# Design review: a minibinder for an Archaeoglobales hydrogenase subunit D domain protein

The target is an F420-non-reducing hydrogenase iron-sulfur subunit D domain-containing protein from Archaeoglobales, possibly one domain of it: MSHKILIFAADMAYRALDQAGLLHAHYPANTVIFRIPCASMLRPDLIVYALKNGFDAVFVASSGPDCPFLGEECVSITAKRIEKAYELLEKEGIEKERLVSSGVCSTCVEAIISNLERIEKFLEGK

The starting design is a 64-residue minibinder: GPEEEASQREVWALLRRLERLMREALRTGEDDSDAGLARAKAILDRFVELLNKFPFRLNEEPPQ

Folding the sequences together gives this model.
């Protein structure tokens, strides 16, 4: 059974992934990349909804403090929203390993693959 | 098969449509609205429906 993995990729993160050639990397089947302008716009209840309604894991690939939309505020707002998402997951009894959040830069592309492998191993072990 | 290829194309179309919707919402300041959230949820529901029928391969752009 293939797991469904939803990746929310901020513009800067998506651009870095594309520039590093990640589109040629092997993704697990049923991995969908939802490109968003900025991870700070990502509502915690949308993340929870995805995990309750068919997605086995969510990976938020955010930009850093050089975000063209909100600069450093993007980082702080995103962090607060991810923290809230984890609080909601705990209340719903959803395993915290099903949500991963990481900043992405050109030197961090391999970490994305590693995080996807970790997610897959977690899901297979359930 | 033709059904799997159609599913692949629809997933790509939804991804592009959603990206456009999110960018417009951000441009207009409506990115945190309940209406925007409901629209995003509906698109996620469609992704799940399609993925339950046929696998999606991110590395493979659909044929025309």
């Amino acid at each position: 059974m293939s797991h469904k993995i939803l990746i929310f990729a901020a513009d800067m993160a998506y651009r870095a992934l594309d520039q590093a050639g990640l589109l040629h990397a092997h993704y697990p089947a049923n991995t969908v990349i939802f490109r968003i302008p900025c991870a700070s716009m990502l509502r915690p209840d949308l993340i929870v909804y995805a995990l309750k309604n068919g997605f086995d894991a969510v990976f938020v690939a955010s930009s850093g403090p050089d975000c063209p939309f909100l600069g450093e505020e993007c980082v702080s707002i995103t962090a607060k929203r991810i923290e809230k998402a984890y609080e909601l997951l705990e209340k719903e009894g959803i395993e915290k390993e099903r949500l991963v959040s990481s900043g992405v830069c050109s030197t961090c592309v391999e970490a994305i693959i590693s995080n996807l492998e970790r997610i897959e191993k977690f899901l297979e072990g359930k | 098969g033709p059904e799997e290829e159609a599913s692949q194309r629809e997933v790509w179309a939804l991804l592009r449509r959603l990206e456009r919707l999110m960018r417009e919402a951000l441009r207009t300041g409506e990115d945190d609205s309940d209406a925007g959230l409901a629209r995003a949820k509906a698109i996620l529901d469609r992704f799940v429906e399609l993925l339950n029928k046929f696998p999606f391969r991110l590395n493979e752009e659909p044929p025309q």

The target site combines hydrophobic strand residues (Val32, Ile33, Phe34, Ile36) with nearby Pro37, Met41, Leu46, Tyr49 and Phe55. Its charged residues include Lys4, Asp11, Arg35, Arg43 and Arg81. The binder covers this surface with two helices, their connecting loop and a C-terminal tail.

Every structure here, and every verdict on whether binding improves, weakens or holds, is computed rather than measured. Each mutant is made from the current lead, initially the starting design, and compared with it.

## 1. L18K+D34L+L51Y

Binder Leu18, in helix 1, rests on target Phe34. In helix 2, Asp34 forms a salt bridge with target Arg43, and Leu51 touches target Lys4, Asn30 and Phe55.

The mutant ranks far worse, and the model cannot place it reliably. A charge beside an aromatic ring, a lost salt bridge and a bulkier side chain could each contribute.

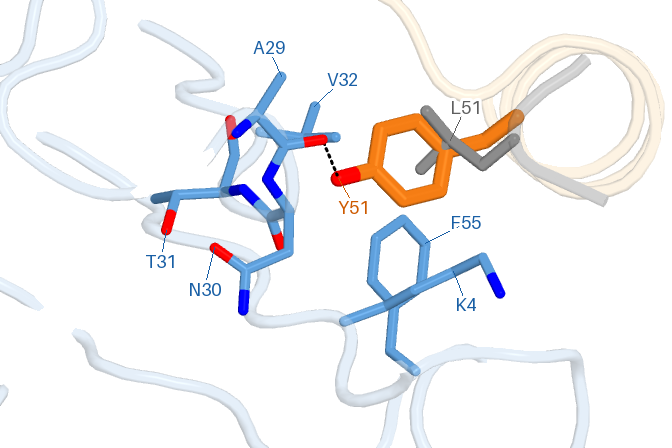
L51Y near target Lys4, Asn30 and Phe55, with the old side chain gray, the new one orange and target residues blue. Throughout, dashed lines are the polar contacts of just the one model drawn; the description keeps to bonds found in a majority of the models.

## 2. L44Y

Binder Leu44, in helix 2, sits among target Leu6, Phe34, Leu46, Ala50 and Phe55.

Tyrosine underperforms heavily in silico, with no dependable pose. This hydrophobic pocket probably has neither room for the ring nor a partner for its hydroxyl.

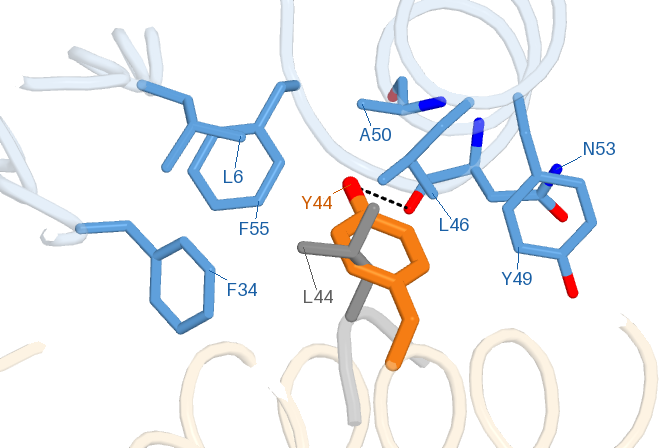
L44Y among target Leu6, Phe34, Leu46, Ala50 and Phe55.

## 3. R23K

Arg23, in binder helix 1, pairs with target Asp11 and lies against target Pro37, near the like charge of target Arg35.

Lysine comes out behind in the prediction, and its placement is uncertain. Since the charge is preserved, arginine's reach or its broad hydrogen-bonding group may matter here.

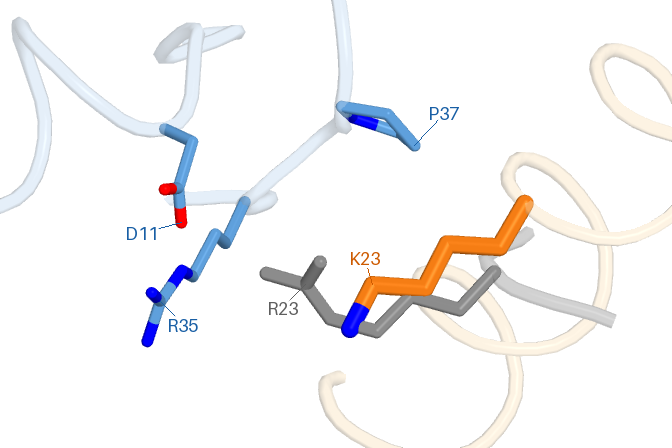
R23K beside target Asp11, Arg35 and Pro37.

## 4. L18M

Binder Leu18 has a single packing partner, target Phe34.

The mutant ranks better and becomes the current lead. Met18 keeps that contact, and binder Met22 gains one with target Pro37. A flexible, unbranched chain may fit the ring more easily and let helix 1 settle against the target.

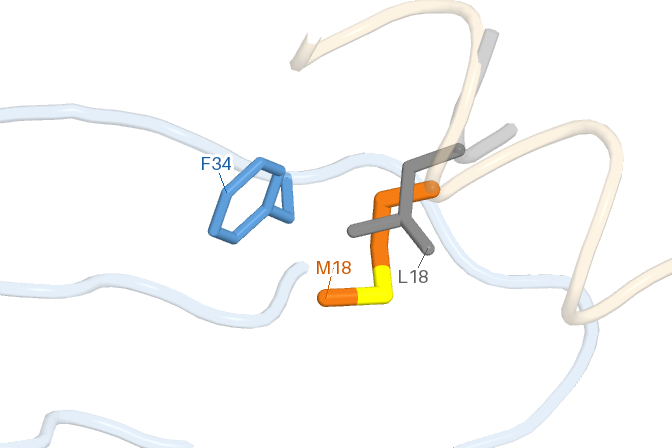
L18M beside target Phe34.

## 5. R23P+L26G+F56L

Binder Arg23 bridges to target Asp11, while its helix neighbour Leu26 covers target Pro37, Met41 and Phe69. In the binder's tail, Phe56 touches target Val32 and hydrogen-bonds through its backbone to target Asn30.

By the model, this mutant is far less likely to bind, and no trustworthy pose emerges. Proline and glycine both tend to destabilize helices, and here they also remove contacting side chains. The effect of F56L cannot be separated.

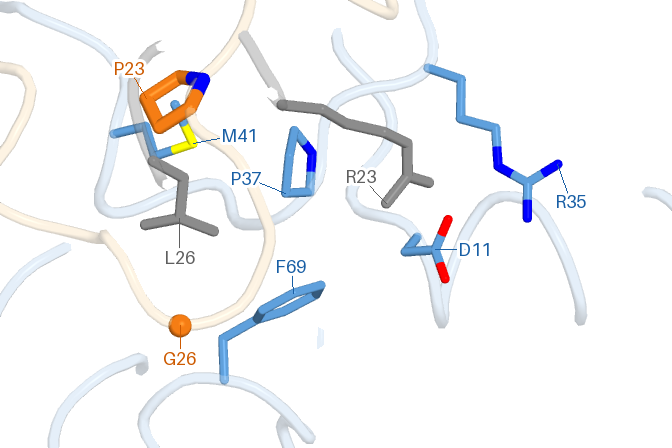
R23P+L26G laid onto the earlier design's pose, near target Asp11, Pro37, Met41 and Phe69.

## 6. L14F+E60H

Binder Leu14, in helix 1, only grazes target Phe34, and Glu60 in the tail has no lasting partner.

The pair falls far behind in the prediction. Neither new residue holds a target contact, but binder Met22 trades target Ile36, Pro37 and Met41 for Phe34. Binder Glu19 gains a hydrogen bond to the backbone of target Arg35, and binder Leu58 reaches target Thr31. The larger Phe14 may shift helix 1, though it is not tested alone.

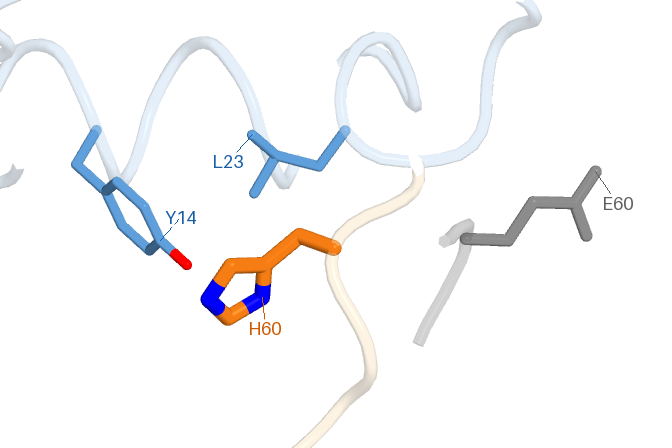
E60H near target Tyr14 and Leu23, with the old binder laid onto the new pose.

## 7. L15M+R57K+N59G

Leu15, in binder helix 1, lies on target Val32 and Phe34. In the tail, Arg57 brushes target Ala29, and Asn59 skims target Leu23 and His24.

The ranking is about level, so the current lead stays. Met15 adds target Ile33, Lys57 has no stable contact, and Gly59 remains marginal. Binder Met22 loses target Pro37. The effects could be small or could cancel.

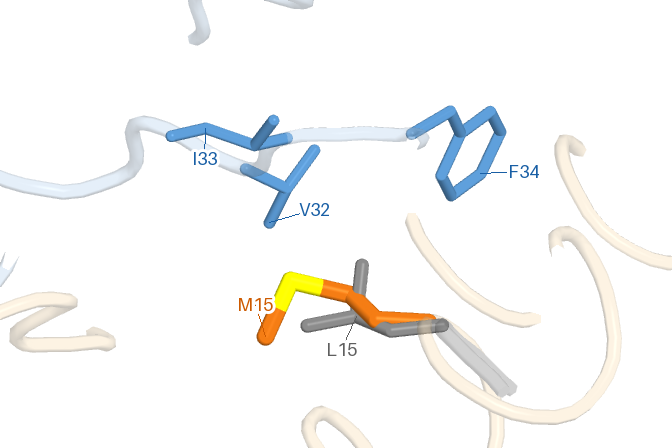
L15M beside target Val32, Ile33 and Phe34.

## 8. L15M+A25L+D31A

Binder Leu15 again starts on target Val32 and Phe34. Ala25 in helix 1 and Asp31 in the connecting loop both lightly touch target Met41, and Asp31 also grazes target Arg43.

This combination outperforms the current lead by a wide margin in silico and replaces it. Met15 adds target Ile33 and Ala31 settles on target Met41, which Leu25 still only brushes. Binder Met22 loses target Pro37, and binder Asp32 loses a salt bridge to target Arg43.

The contrast with mutant 7 points toward A25L or D31A without isolating either. Nonpolar neighbours plausibly suit target Met41 better than a carboxylate does.

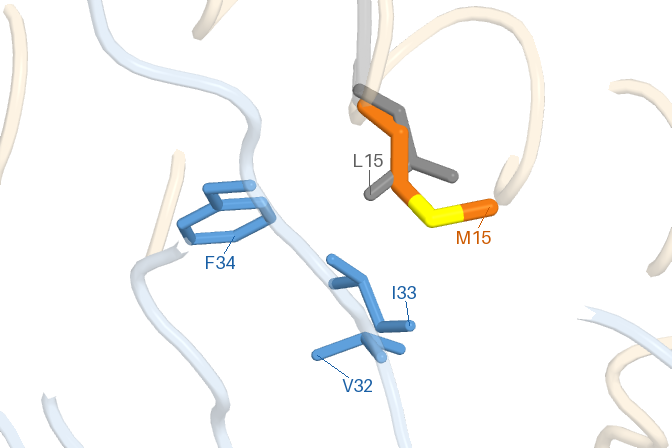
L15M along target Val32, Ile33 and Phe34.

## 9. M15F+S33D+D34W

Binder Met15 spans target Val32, Ile33 and Phe34. Binder Ser33, in the loop, and Asp34 hold target Arg43 by a backbone hydrogen bond and a salt bridge, respectively.

The result ranks far worse and lacks a reliable pose. A rigid ring may fit poorly against the strand, and tryptophan removes an ion pair that Asp33 may be unable to replace.

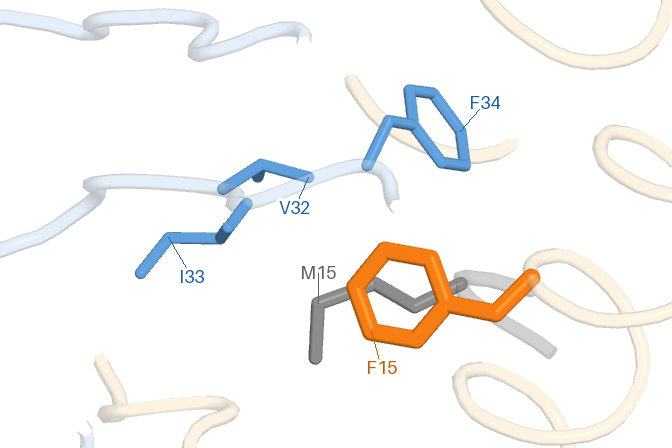
M15F beside target Val32, Ile33 and Phe34.

## 10. D32E+F47I

In the binder's loop, Asp32 pairs with target Arg81 and makes a backbone hydrogen bond to target Arg43. Phe47, in helix 2, meets target Val32 and Phe34.

The mutant comes out ahead in the prediction, and both mutations are carried forward. The new residues keep the same partners, so the contacts do not explain the gain. Glutamate's extra reach or isoleucine's smaller bulk might ease the fit.

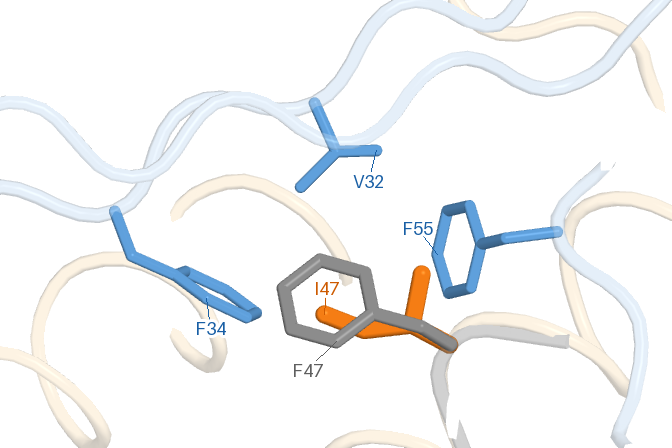
F47I near target Val32, Phe34 and Phe55.

## 11. M22I+E60S

Met22, in binder helix 1, lies against target Ile36 and Met41. Binder Glu60 makes no persistent contact.

The model rates this mutant less likely to bind. Ile22 keeps both partners and adds target Pro37, while Ser60 stays unengaged. Binder Glu19 gains a salt bridge to target Arg35 and binder Leu44 touches target Leu46, but binder Ala31 leaves target Met41. The added contacts do not account for the decline; isoleucine's β-branch may suit this helix poorly.

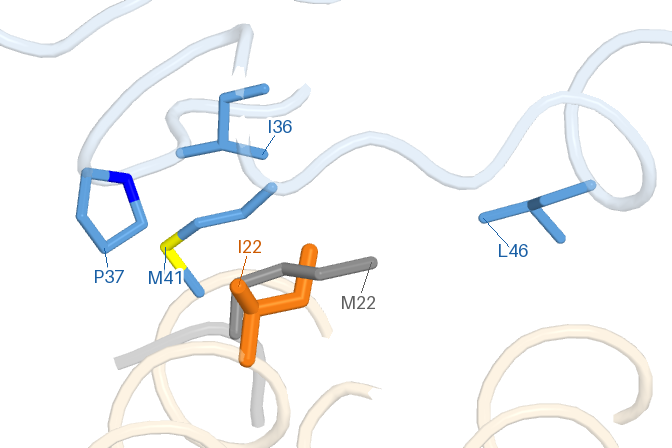
M22I among target Ile36, Pro37, Met41 and Leu46.

## 12. L26A+A31L+D34L

Binder Leu26 covers target Pro37, Met41 and Phe69. Binder Ala31 shares that methionine, and binder Asp34 pairs with target Arg43.

Together the mutations underperform in silico. Ala26 retains only target Met41, which Leu31 also contacts, and Leu34 hardly reaches target Arg43. That arginine gains a salt bridge from binder Glu32 but loses its hydrogen bond with binder Ser33. Binder Leu51 also leaves target Asn30. Reduced hydrophobic cover and the missing aspartate are both plausible causes.

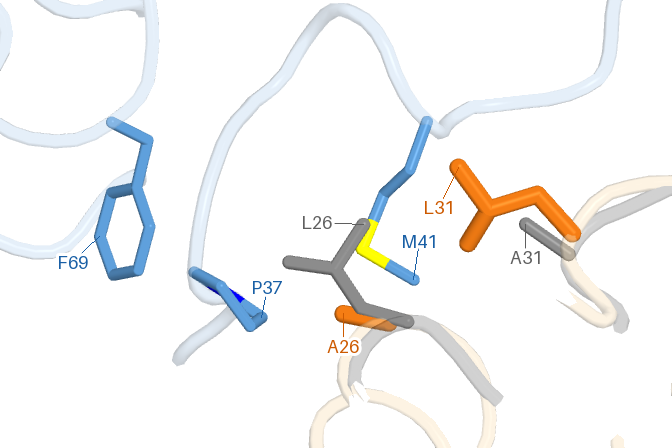
L26A+A31L near target Pro37, Met41 and Phe69.

## 13. K41V

Lys41, in binder helix 2, leans on target Tyr49.

Valine ranks about the same and is not adopted. It keeps the tyrosine contact, and binder Leu44 gains target Phe55. This suggests that position 41 contributes through its carbon atoms, with little need for charge.

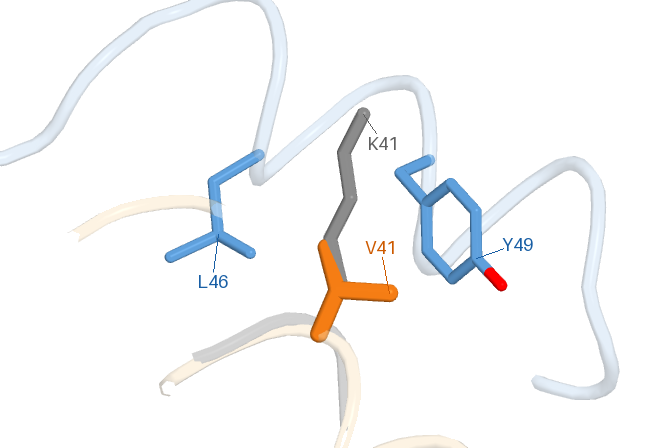
K41V beside target Leu46 and Tyr49.

## 14. E19W

Glu19, in binder helix 1, rests against target Arg35.

The prediction is essentially a tie, leaving the current lead in place. Trp19 spreads over target Asp11, Arg35, Ile36 and Pro37, and binder Leu44 adds target Tyr49 and Phe55. However, binder Arg23 loses its salt bridge and packing, along with its closeness to target Arg35. Tryptophan appears to take over the arginine's patch, exchanging one set of interactions for another.

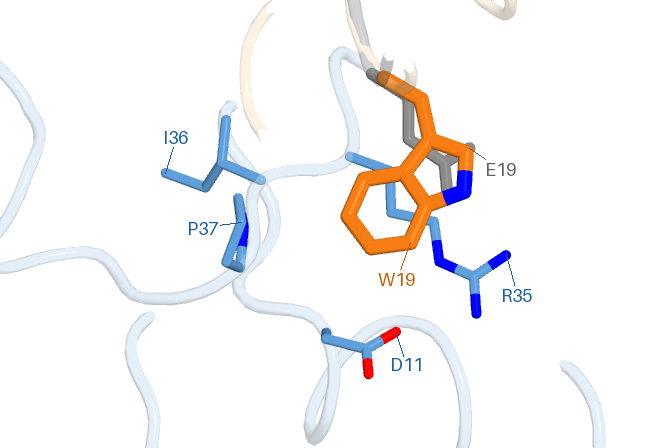
E19W near target Asp11, Arg35, Ile36 and Pro37.

## 15. W12F+E19D+E60Q

Binder Trp12, in helix 1, and Glu60 have no steady partners on the target. Binder Glu19 touches target Arg35.

By the model, binding is about as likely as before, and the mutations are not kept. Asp19 stays on target Arg35, Phe12 reaches target His24, and Gln60 remains free. The backbone of binder Leu58 hydrogen-bonds to that histidine, and binder Leu44 gains target Phe55. These additions seem to bring little net benefit.

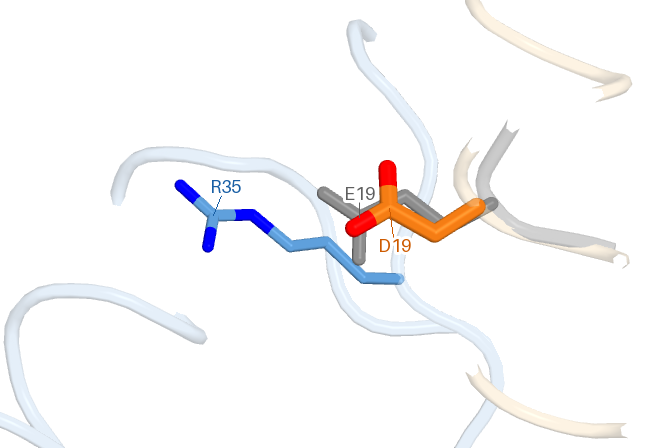
E19D beside target Arg35.

## 16. R23Y+L26K+L44K

Binder Arg23 pairs with target Asp11, binder Leu26 covers target Pro37, Met41 and Phe69, and binder Leu44 contacts target Phe34 and Ala50.

The mutant ranks far worse, with no credible placement on the target. Lysines at two hydrophobic patches are probably costly to strip of water, and tyrosine cannot supply the salt bridge.

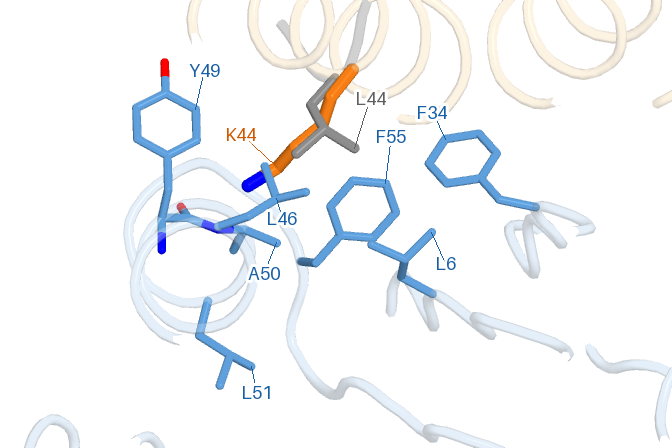
L44K laid onto the earlier design's pose, among target Leu6, Phe34, Ala50 and Phe55.

## The best-ranked design

Mutant 10 is the overall best, carrying L15M+L18M+A25L+D31A+D32E+F47I. It ranks far better than the start and has a confidently predicted interface.

Its sequence is: GPEEEASQREVWALMRRMERLMRELLRTGEAESDAGLARAKAILDRIVELLNKFPFRLNEEPPQ

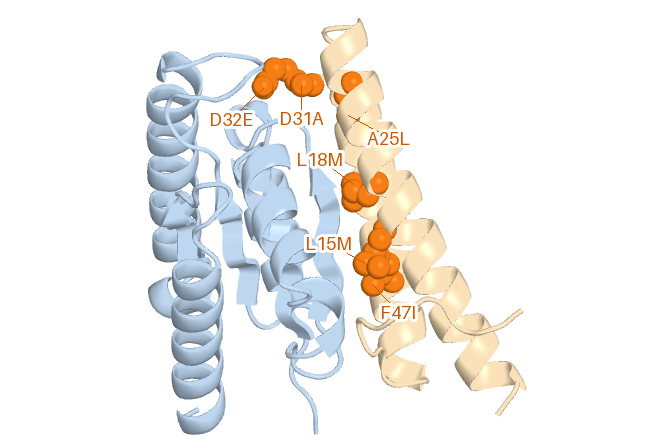
The final complex, with the target pale blue, the binder pale orange and side chains that differ from the start as orange spheres.

## What this target wants from a binder

The predictions favor flexible or moderately sized hydrophobic side chains over the target strand from Val32 to Ile36. Binder Met15, Met18, Met22, Leu44 and Ile47 supply them, although Met18 is the only gain shown by a single mutation. Around target Met41, the favored design offers nonpolar Leu26 and Ala31.

Polar contacts flank this core. Binder Arg23, Glu32 and Asp34 pair with target Asp11, Arg81 and Arg43, respectively. Binder Asp45, Asn52 and the Phe56 backbone hydrogen-bond to target Tyr49, Lys4 and Asn30, though their individual value is untested. Binder positions 19 and 41 tolerate quite different side chains.

The predictions argue most directly against tyrosine at binder position 44 and lysine at 23. Combined mutations also caution against charges in the hydrophobic patches, helix breakers in helix 1, phenylalanine at 14 or 15, isoleucine at 22, and replacing Leu26 or Asp34. They favor a close hydrophobic fit with the flanking salt bridges intact, and extra contacts alone do not ensure a better rank.